The starting design is a nanobody set against a secreted protein from Pseudonocardiaceae. A structure prediction model produced every structure and binding outcome here; none is measured.

Target: MTIAKELSGRAKAMLRAVAAGRGELSGGREPDLYVDGLPCCDQMVTHDLVRAGLLRARRAVGLDERSDAELTDAGRAAIA

Starting design: EVQLVESGGGLVQAGGSLRLSCVASGIDVSSHILAWYRQPPGNERDWVATIYGEATSYADSVKGRFTVSRDNAKNTLYLQMNSLEPEDTATYYCWDYFDNIWGQGTLVTVSS

Structure prediction before any mutation:
């Protein structure tokens, strides 16, 4: 029996928080997600979502700065 | 034993077009989150495009010039690259989010 792979509930919740305007991403090649100003507890999920092109920063910023986060069209589809 | 195999790379003049293919085995491309990346010479891999279901997303640098698509019958992902620029020179990879599997890459060289 093969277990079907799906986007995790945590990943969907993080994407939904960003869709609601509550997310910020730090700069650099491994951005961290902040929700309501607080760092998410599982930044490996953040890095995976950014790598997948579901989640991105609205503008480029330095490592010690944060940009509003946004979903790509594929990211919006993943939570539809 | 998920495998992704890219092909279609080559030498093309600026302004030209090229279509890359990524043939998948061990997964159903219609149900996966799949992406194209590229690695310019001497640089890190950069995200290019993602496809999931009917939704597609693109990096700003390629939007309007590149189109990602798939052919479910052939279990193949495509990247149509138009209006190529020398800055598009890179090794192009496909990537499967769920399995965290990369292809071997296909080199695209755009000459001016």
């Amino acid at each position: 029996m093969t277990i079907a792979k799906e986007l995790s509930g945590r990943a969907k919740a993080m994407l939904r928080a960003v869709a609601a305007g509550r997310g910020e991403l730090s700069g650099g090649r491994e951005p961290d997600l902040y929700v309501d100003g607080l760092p998410c507890c599982d930044q490996m999920v953040t890095h995976d979502l950014v790598r997948a092109g579901l989640l991105r920063a609205r503008r480029a910023v330095g490592l010690d700065e944060r940009s509003d986060a946004e979903l790509t069209d594929a990211g919006r589809a993943a939570i539809a | 034993e998920v495998q992704l195999v890219e092909s279609g790379g080559g030498l093309v003049q600026a302004g030209g077009s090229l279509r890359l293919s990524c043939v998948a085995s061990g997964i159903d491309v219609s149900s996966h989150i799949l992406a194209w990346y590229r690695q310019p010479p001497g640089n890190e891999r950069d995200w290019v495009a993602t496809i999931y279901g009917e939704a597609t997303s693109y990096a700003d640098s390629v939007k309007g010039r590149f189109t990602v698509s798939r052919d479910n019958a052939k279990n193949t992902l495509y990247l149509q690259m138009n209006s190529l620029e020398p800055e598009d020179t890179a090794t192009y990879y496909c990537w499967d989010y769920f399995d965290n599997i990369w292809g071997q890459g296909t080199l695209v060289t755009v000459s001016s």

Numbering runs sequentially along each chain, not by an antibody scheme. The nanobody's CDR3 lies across target K5, E6, L7, D48, R51 and A52, with CDR1 alongside at target L7 and L54. CDR2 covers the target from T72 to A78. The framework also takes part: binder E44 and D46 form salt bridges with target R29, and binder D60 with target R56.

## Design 1

Y97V + F98K + D99W rewrites CDR3. Y97 packs against target L7, D48 and A52, F98 covers target K5, E6 and L7, and D99 pairs with target K5.

The combination is likely a large setback for predicted binding. V97 reaches only target A52, K98 grazes target E6, and W99 finds no steady partner. Uncovering target L7 and losing the salt bridge may both contribute.

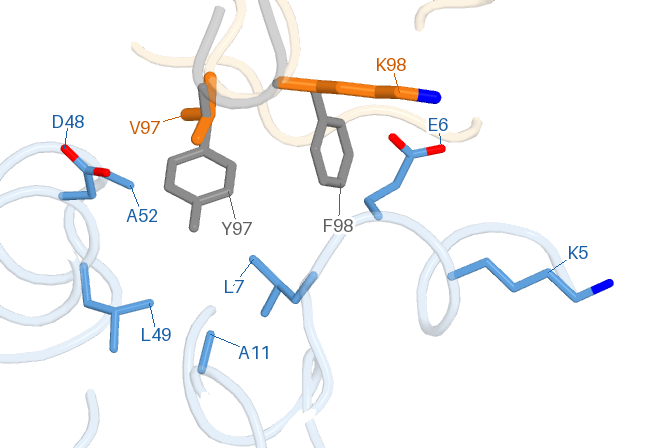
F98K and Y97V near target K5, E6, L7, D48 and A52, with old side chains gray, new ones orange and target residues blue. The close-ups each come from a single predicted structure, whose polar contacts are dashed; some don't hold up in repeat predictions, and the text doesn't count them.

## Design 2

T56H + N100D changes two peripheral residues: T56 brushes target D73, and N100 brushes target R51.

Between the starting design and this variant, neither is the better predicted binder, so the start stays. H56 remains marginal, while D100 forms a salt bridge with target R51. An ion pair at the rim may barely repay the water it displaces.

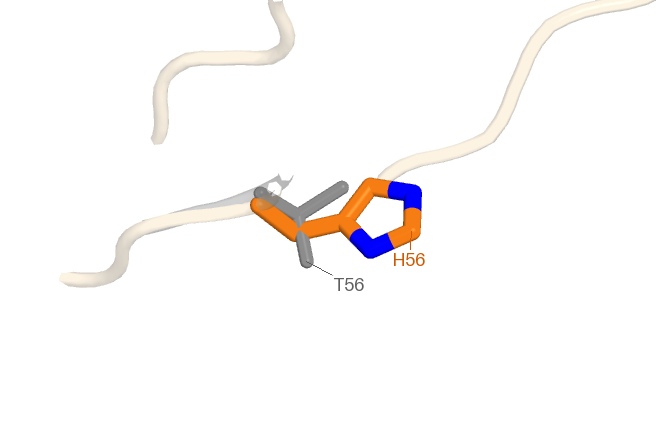
T56H, with no target residue close enough to be drawn.

## Design 3

Y52W + A55H enlarges two CDR2 residues. Y52 rests on target A77 and A78, and A55 skims target D73, A74 and A77.

For predicted binding, the pair is detrimental. W52 keeps target A78 and reaches A4, L7 and L54, while H55 meets target A77. However, binder I33 leaves target L54 and binder D99 loses its salt bridge, suggesting that the added bulk displaces existing contacts.

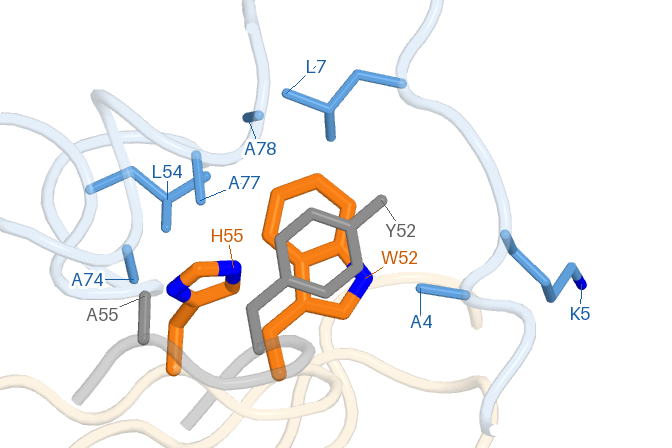
Y52W and A55H among target A4, L7, L54, A77 and A78.

## Design 4

S30R + A55G + S57A alters CDR1 and CDR2. S30 has no steady partner, and A55 skims target D73, A74 and A77. S57 packs on target T72 and hydrogen-bonds to it and to the backbone of target D73 and A74.

Predicted affinity improves over the start, making this the best design so far, and all three mutations carry forward. R30 stays free, G55 remains marginal, and A57 keeps the packing without the hydrogen bonds. Binder T56 gains a backbone-to-backbone hydrogen bond with target A74. Smaller residues may let CDR2 settle against the target helix, though no mutation is isolated.

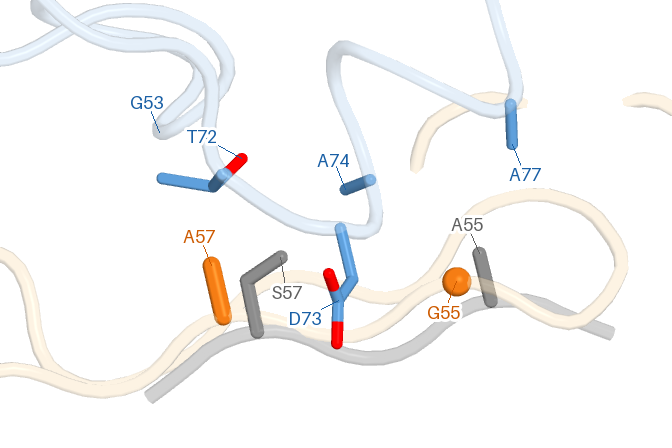
S57A and A55G beside target T72, D73, A74 and A77.

## Design 5

Y52F + Y97R removes the hydroxyl from Y52, which lies on target A77 and A78, and puts a charge in place of Y97, which lies on target L7, D48 and A52.

This is likely a major setback, and no reliable binding pose is predicted. Arginine could in principle pair with target D48, but probably suits the nonpolar surroundings poorly.

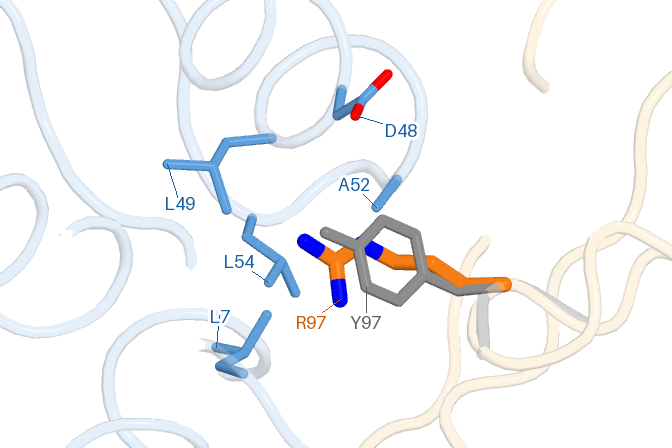
Y97R overlaid on the earlier design's pose, near target L7, D48 and A52.

## Design 6

T50N + G55F changes T50, which packs on target A52 and hydrogen-bonds to its backbone, and G55, which skirts target D73, A74 and A77.

Of the two, the best design so far is by far the better predicted binder. The variant's placement is uncertain. Asparagine lacks threonine's methyl group, and phenylalanine may crowd the target helix.

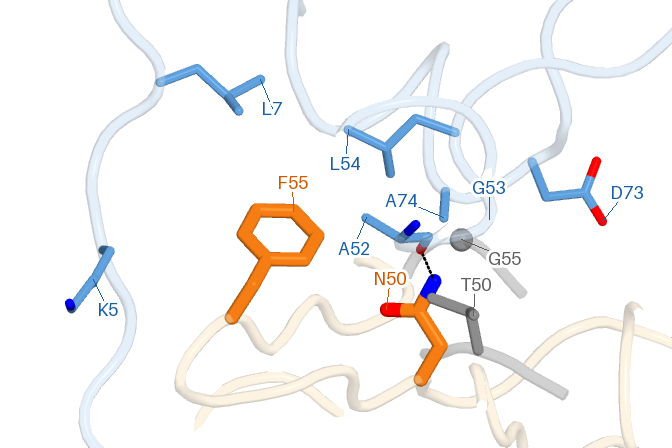
T50N and G55F near target A52, G53, D73 and A74.

## Design 7

A57S + F98D restores serine where A57 packs on target T72, and replaces the ring covering target K5, E6 and L7.

The pair is strongly detrimental to modelled binding. S57 keeps the packing and hydrogen-bonds to the backbone of target G53, while D98 touches only target K5. Since the start tolerates serine, suspicion falls mainly on D98, which uncovers target L7 and brings negative charge toward target E6.

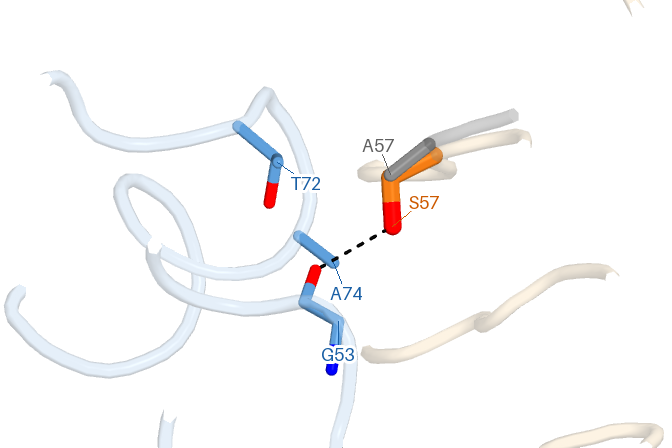
A57S beside target G53, T72 and A74.

## Design 8

I33H + Y52L + D99N touches every CDR. I33 packs on target L7 and L54, Y52 on target A77 and A78, and D99 pairs with target K5.

Predicted affinity falls far below that of the best design so far, and no dependable pose emerges. A polar histidine between leucines, a missing ring and a neutralized charge are all plausible costs.

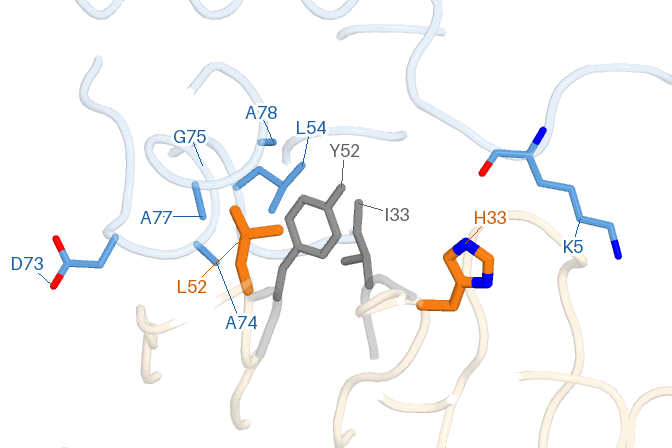
I33H and Y52L overlaid on the earlier design's pose, near target L54, A77 and A78.

## Design 9

Y52W + G55S + F98I changes Y52 on target A77 and A78, G55 beside target D73, A74 and A77, and F98 over target K5, E6 and L7.

The trio is likely a severe setback, with no trustworthy complex predicted. CDR2 may again be too bulky, and branched isoleucine may not replace a flat ring.

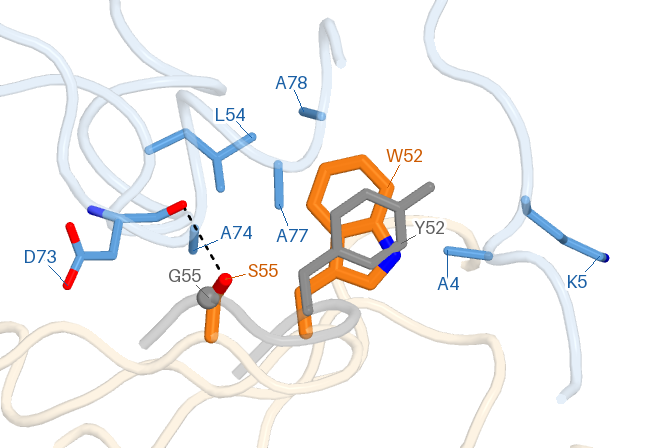
Y52W and G55S near target L54, D73, A74, A77 and A78.

## Design 10

T50L + F98Y replaces T50, hydrogen-bonded to the backbone of target A52, and adds a hydroxyl to F98, which spans target K5, E6 and L7.

The better predicted binder, by a wide margin, is the best design so far. The variant has no settled pose. Leucine cannot make threonine's side-chain hydrogen bond, but the tyrosine may share the blame.

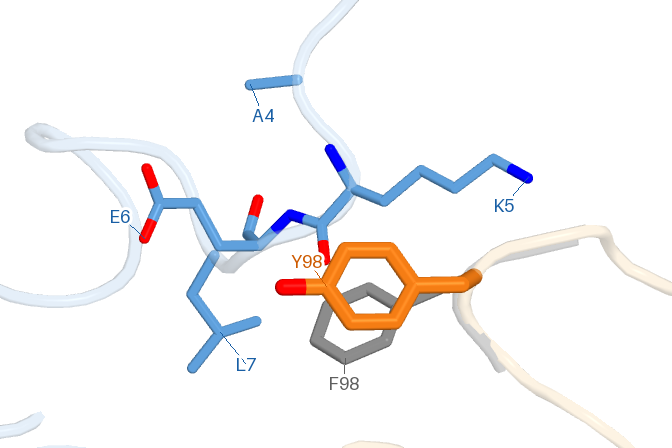
F98Y overlaid on the earlier design's pose, beside target K5, E6 and L7.

## Design 11

Y52S + G55A shrinks the residue on target A77 and A78 and restores a methyl group near target D73, A74 and A77.

In the model, this is detrimental to binding. S52 touches only target A74, and A55 packs on target D73. CDR1 gains contacts with target T2, A4 and K5, but binder I33 leaves target L7, and binder T56 and D99 lose their backbone bond and salt bridge, respectively. The CDR1 gains apparently cannot offset these losses and the missing ring.

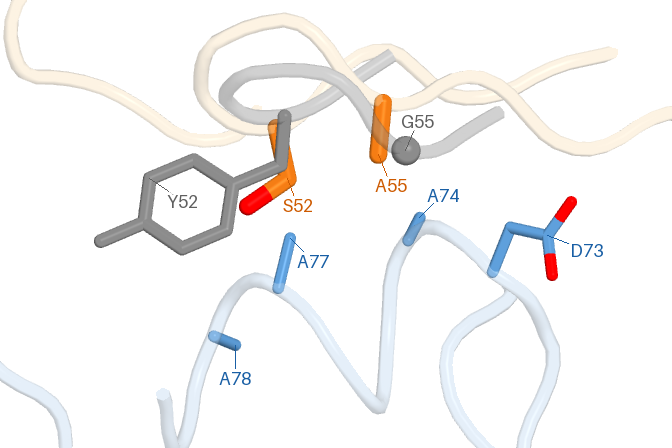
Y52S and G55A beside target D73, A74, A77 and A78.

## Design 12

G55M + F98Y + D99G alters G55 near target D73, A74 and A77, F98 on target K5, E6 and L7, and D99, the partner of target K5.

Computed affinity is greatly diminished, and the model cannot place the variant with confidence. Methionine may crowd CDR2, while glycine removes a charge and may loosen CDR3.

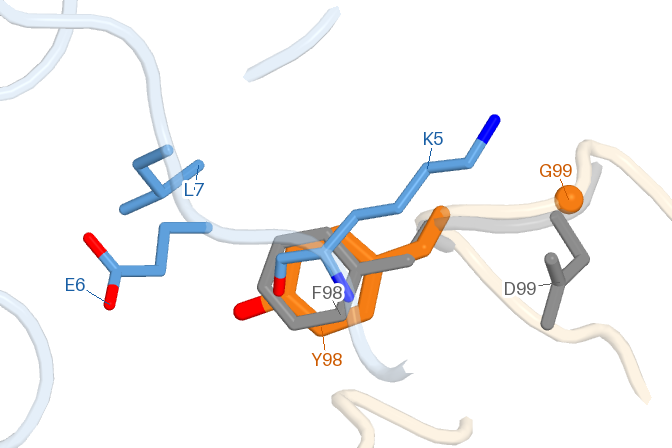
F98Y and D99G near target K5, E6 and L7.

## Design 13

I33V + G55P shortens the side chain on target L7 and L54 and stiffens the backbone beside target D73, A74 and A77.

The prediction is a large setback. V33 only grazes target L7 and A52. P55 packs on target A77, but binder Y52 loses that contact, and the backbone bond from binder T56 and salt bridge from binder D99 disappear. Valine seems too short, and proline may distort the loop.

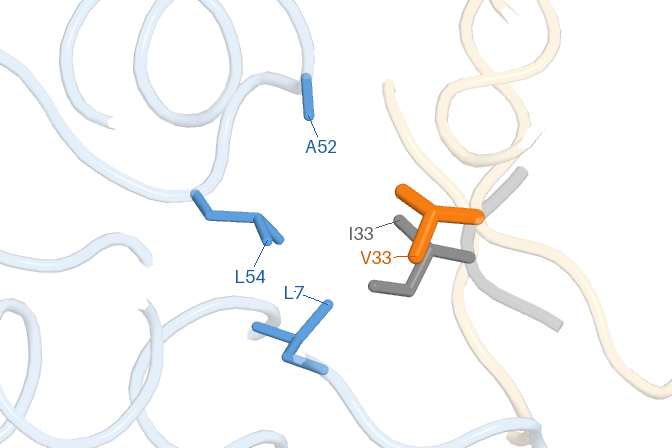
I33V near target L7, A52 and L54.

## Design 14

G53K + Y97F adds a side chain at binder G53, which has no steady contact, and removes the hydroxyl from Y97, which lies on target L7, D48 and A52.

Of the two, the variant is the better predicted binder and becomes the best design so far, carrying both mutations forward. F97 keeps the same partners, so the hydroxyl looks dispensable. K53 takes over target A77 from binder Y52. Lysine's long carbon chain and a less polar ring could each help.

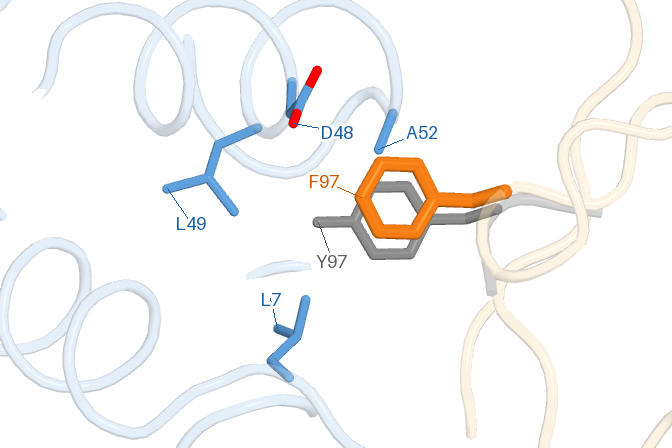
Y97F against target L7, D48, L49 and A52.

## Design 15

Y52F + G55D changes Y52, now resting on target A78, and G55, still skirting target D73, A74 and A77.

For binding, the pair is predicted to be highly detrimental. F52 covers target A77 and A78, and D55 also meets A77. Binder K53 loses that contact, binder I33 leaves target L7, and binder T56 loses a backbone bond to target D73. Aspartate may be unwelcome near the acidic D73, though the missing hydroxyl could also matter.

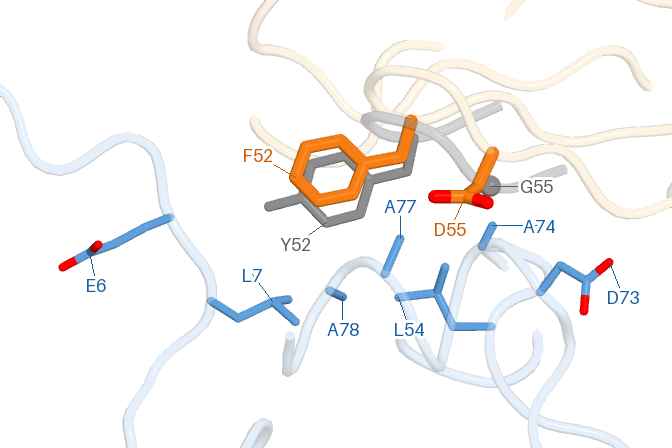
Y52F and G55D near target D73, A74, A77 and A78.

## Design 16

H32N + I33S + F98I changes H32, which has no steady partner, I33 on target L7 and L54, and F98 on target K5, E6 and L7.

Expected affinity drops sharply, and the pose is unresolved. Shrinking two residues that cover target L7 probably weakens the hydrophobic center of the interface.

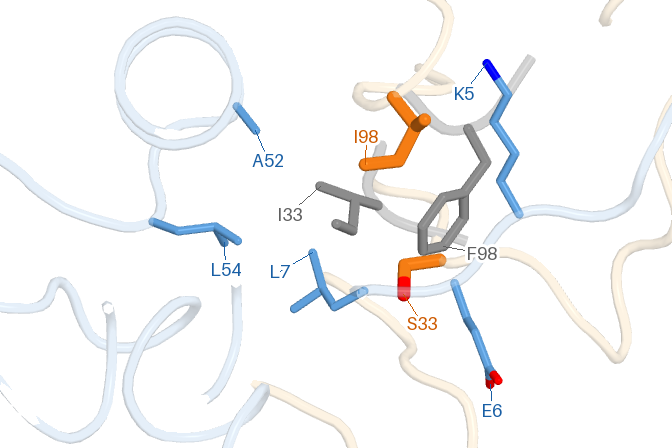
F98I and I33S around target K5, E6, L7 and L54.

## Design 17

G55H + F97L places a ring near target D73, A74 and A77 and removes the one on target L7, D48 and A52.

This is likely a heavy setback for modelled binding. L97 touches only target A52, as valine did. H55 takes target A77 from binder K53, and binder T56 loses its backbone bonds to target D73 and A74. Leucine seems unable to span the patch, and histidine may push CDR2 away.

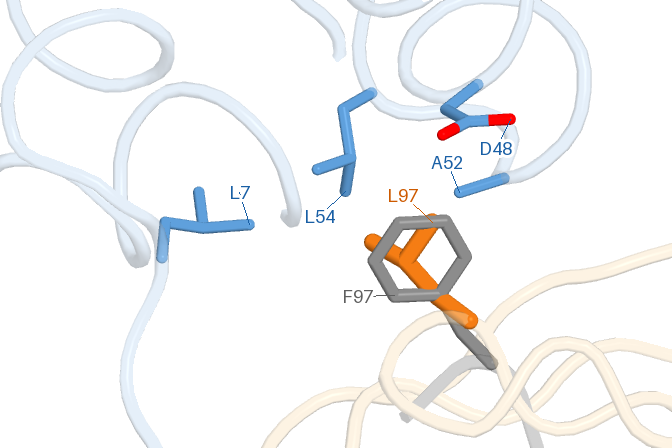
F97L near target L7, D48, A52 and L54.

## Design 18

I33L + Y58E reshapes the residue on target L7 and L54 and replaces Y58, whose backbone hydrogen-bonds to target R56.

The better predicted binder is the variant, and both mutations enter the best design so far. L33 packs on target A52 and L54, and E58 keeps the backbone bond. Binder D28 and R30 now hydrogen-bond to target T2, although binder T56 loses its bond to target D73. Leucine may seat CDR1 better. Glutamate could complement target R56, but no salt bridge appears.

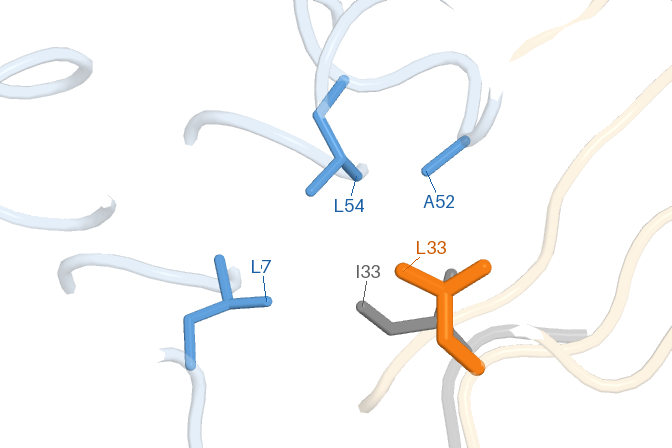
I33L among target L7, A52 and L54.

## Design 19

S31Y + E58W + F98Y introduces larger aromatics. S31 packs on target A4 and shares a backbone bond with target K5, E58 bonds through its backbone to target R56, and F98 covers target K5, E6 and L7.

The combination is detrimental to predicted binding. The backbone bonds survive, and Y31 reaches target T2, but binder D28 and R30 lose T2, perhaps displaced by the ring. Y98 hydrogen-bonds to the backbone of target K5 and L7 but stops packing on L7, possibly a poor exchange.

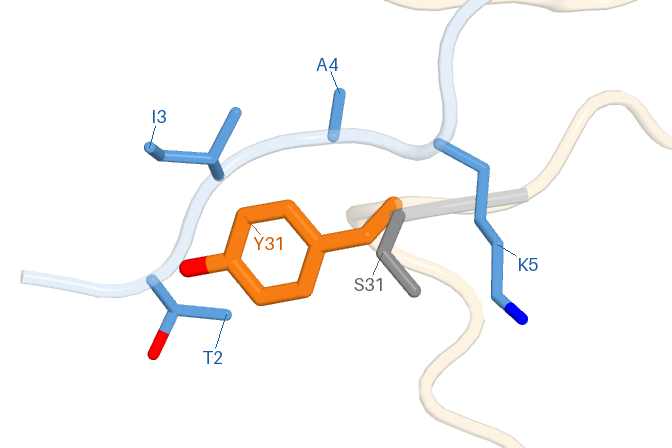
S31Y beside target T2, I3, A4 and K5.

## The final design

Design 18 is the best overall, carrying S30R + I33L + G53K + A55G + S57A + Y58E + Y97F. It is predicted to bind far better than the start, with a confidently modelled interface.

Final sequence: EVQLVESGGGLVQAGGSLRLSCVASGIDVRSHLLAWYRQPPGNERDWVATIYKEGTAEADSVKGRFTVSRDNAKNTLYLQMNSLEPEDTATYYCWDFFDNIWGQGTLVTVSS

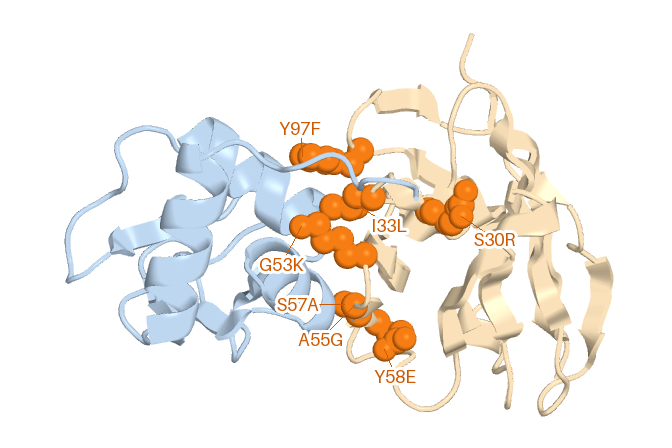
The final complex, with the target pale blue, the binder pale orange and side chains that differ from the start as orange spheres.

## What this target wants

Because mutations always came in groups, these preferences are inferences. The predictions favor a hydrophobic center over target L7, A52 and L54, built from binder L33, W95, F97 and F98. Position 97 appears to need an aromatic ring, and every design replacing F98 fares worse, even with tyrosine.

In CDR2, they favor T50 and Y52, which in the final model hydrogen-bond to the backbone of target A52 and K5, respectively. Binder K53 packs on target A4 and A77 and pairs with target E6. Small residues, G55 and A57, accompany a backbone bond from binder T56 to target A74.

At the edges, the favored design has binder D28 and R30 on target T2, S31 against target A4 and K5, and acidic E44 and D46 on target R29. Framework Y37 and W47 meet target R51 and G53.

The predictions argue against bulk or rigidity at binder position 55, replacing Y52, short or polar residues at 33, and charges at 97 or 98. Extra hydrogen bonds and salt bridges do not reliably help, especially when they cost nonpolar packing.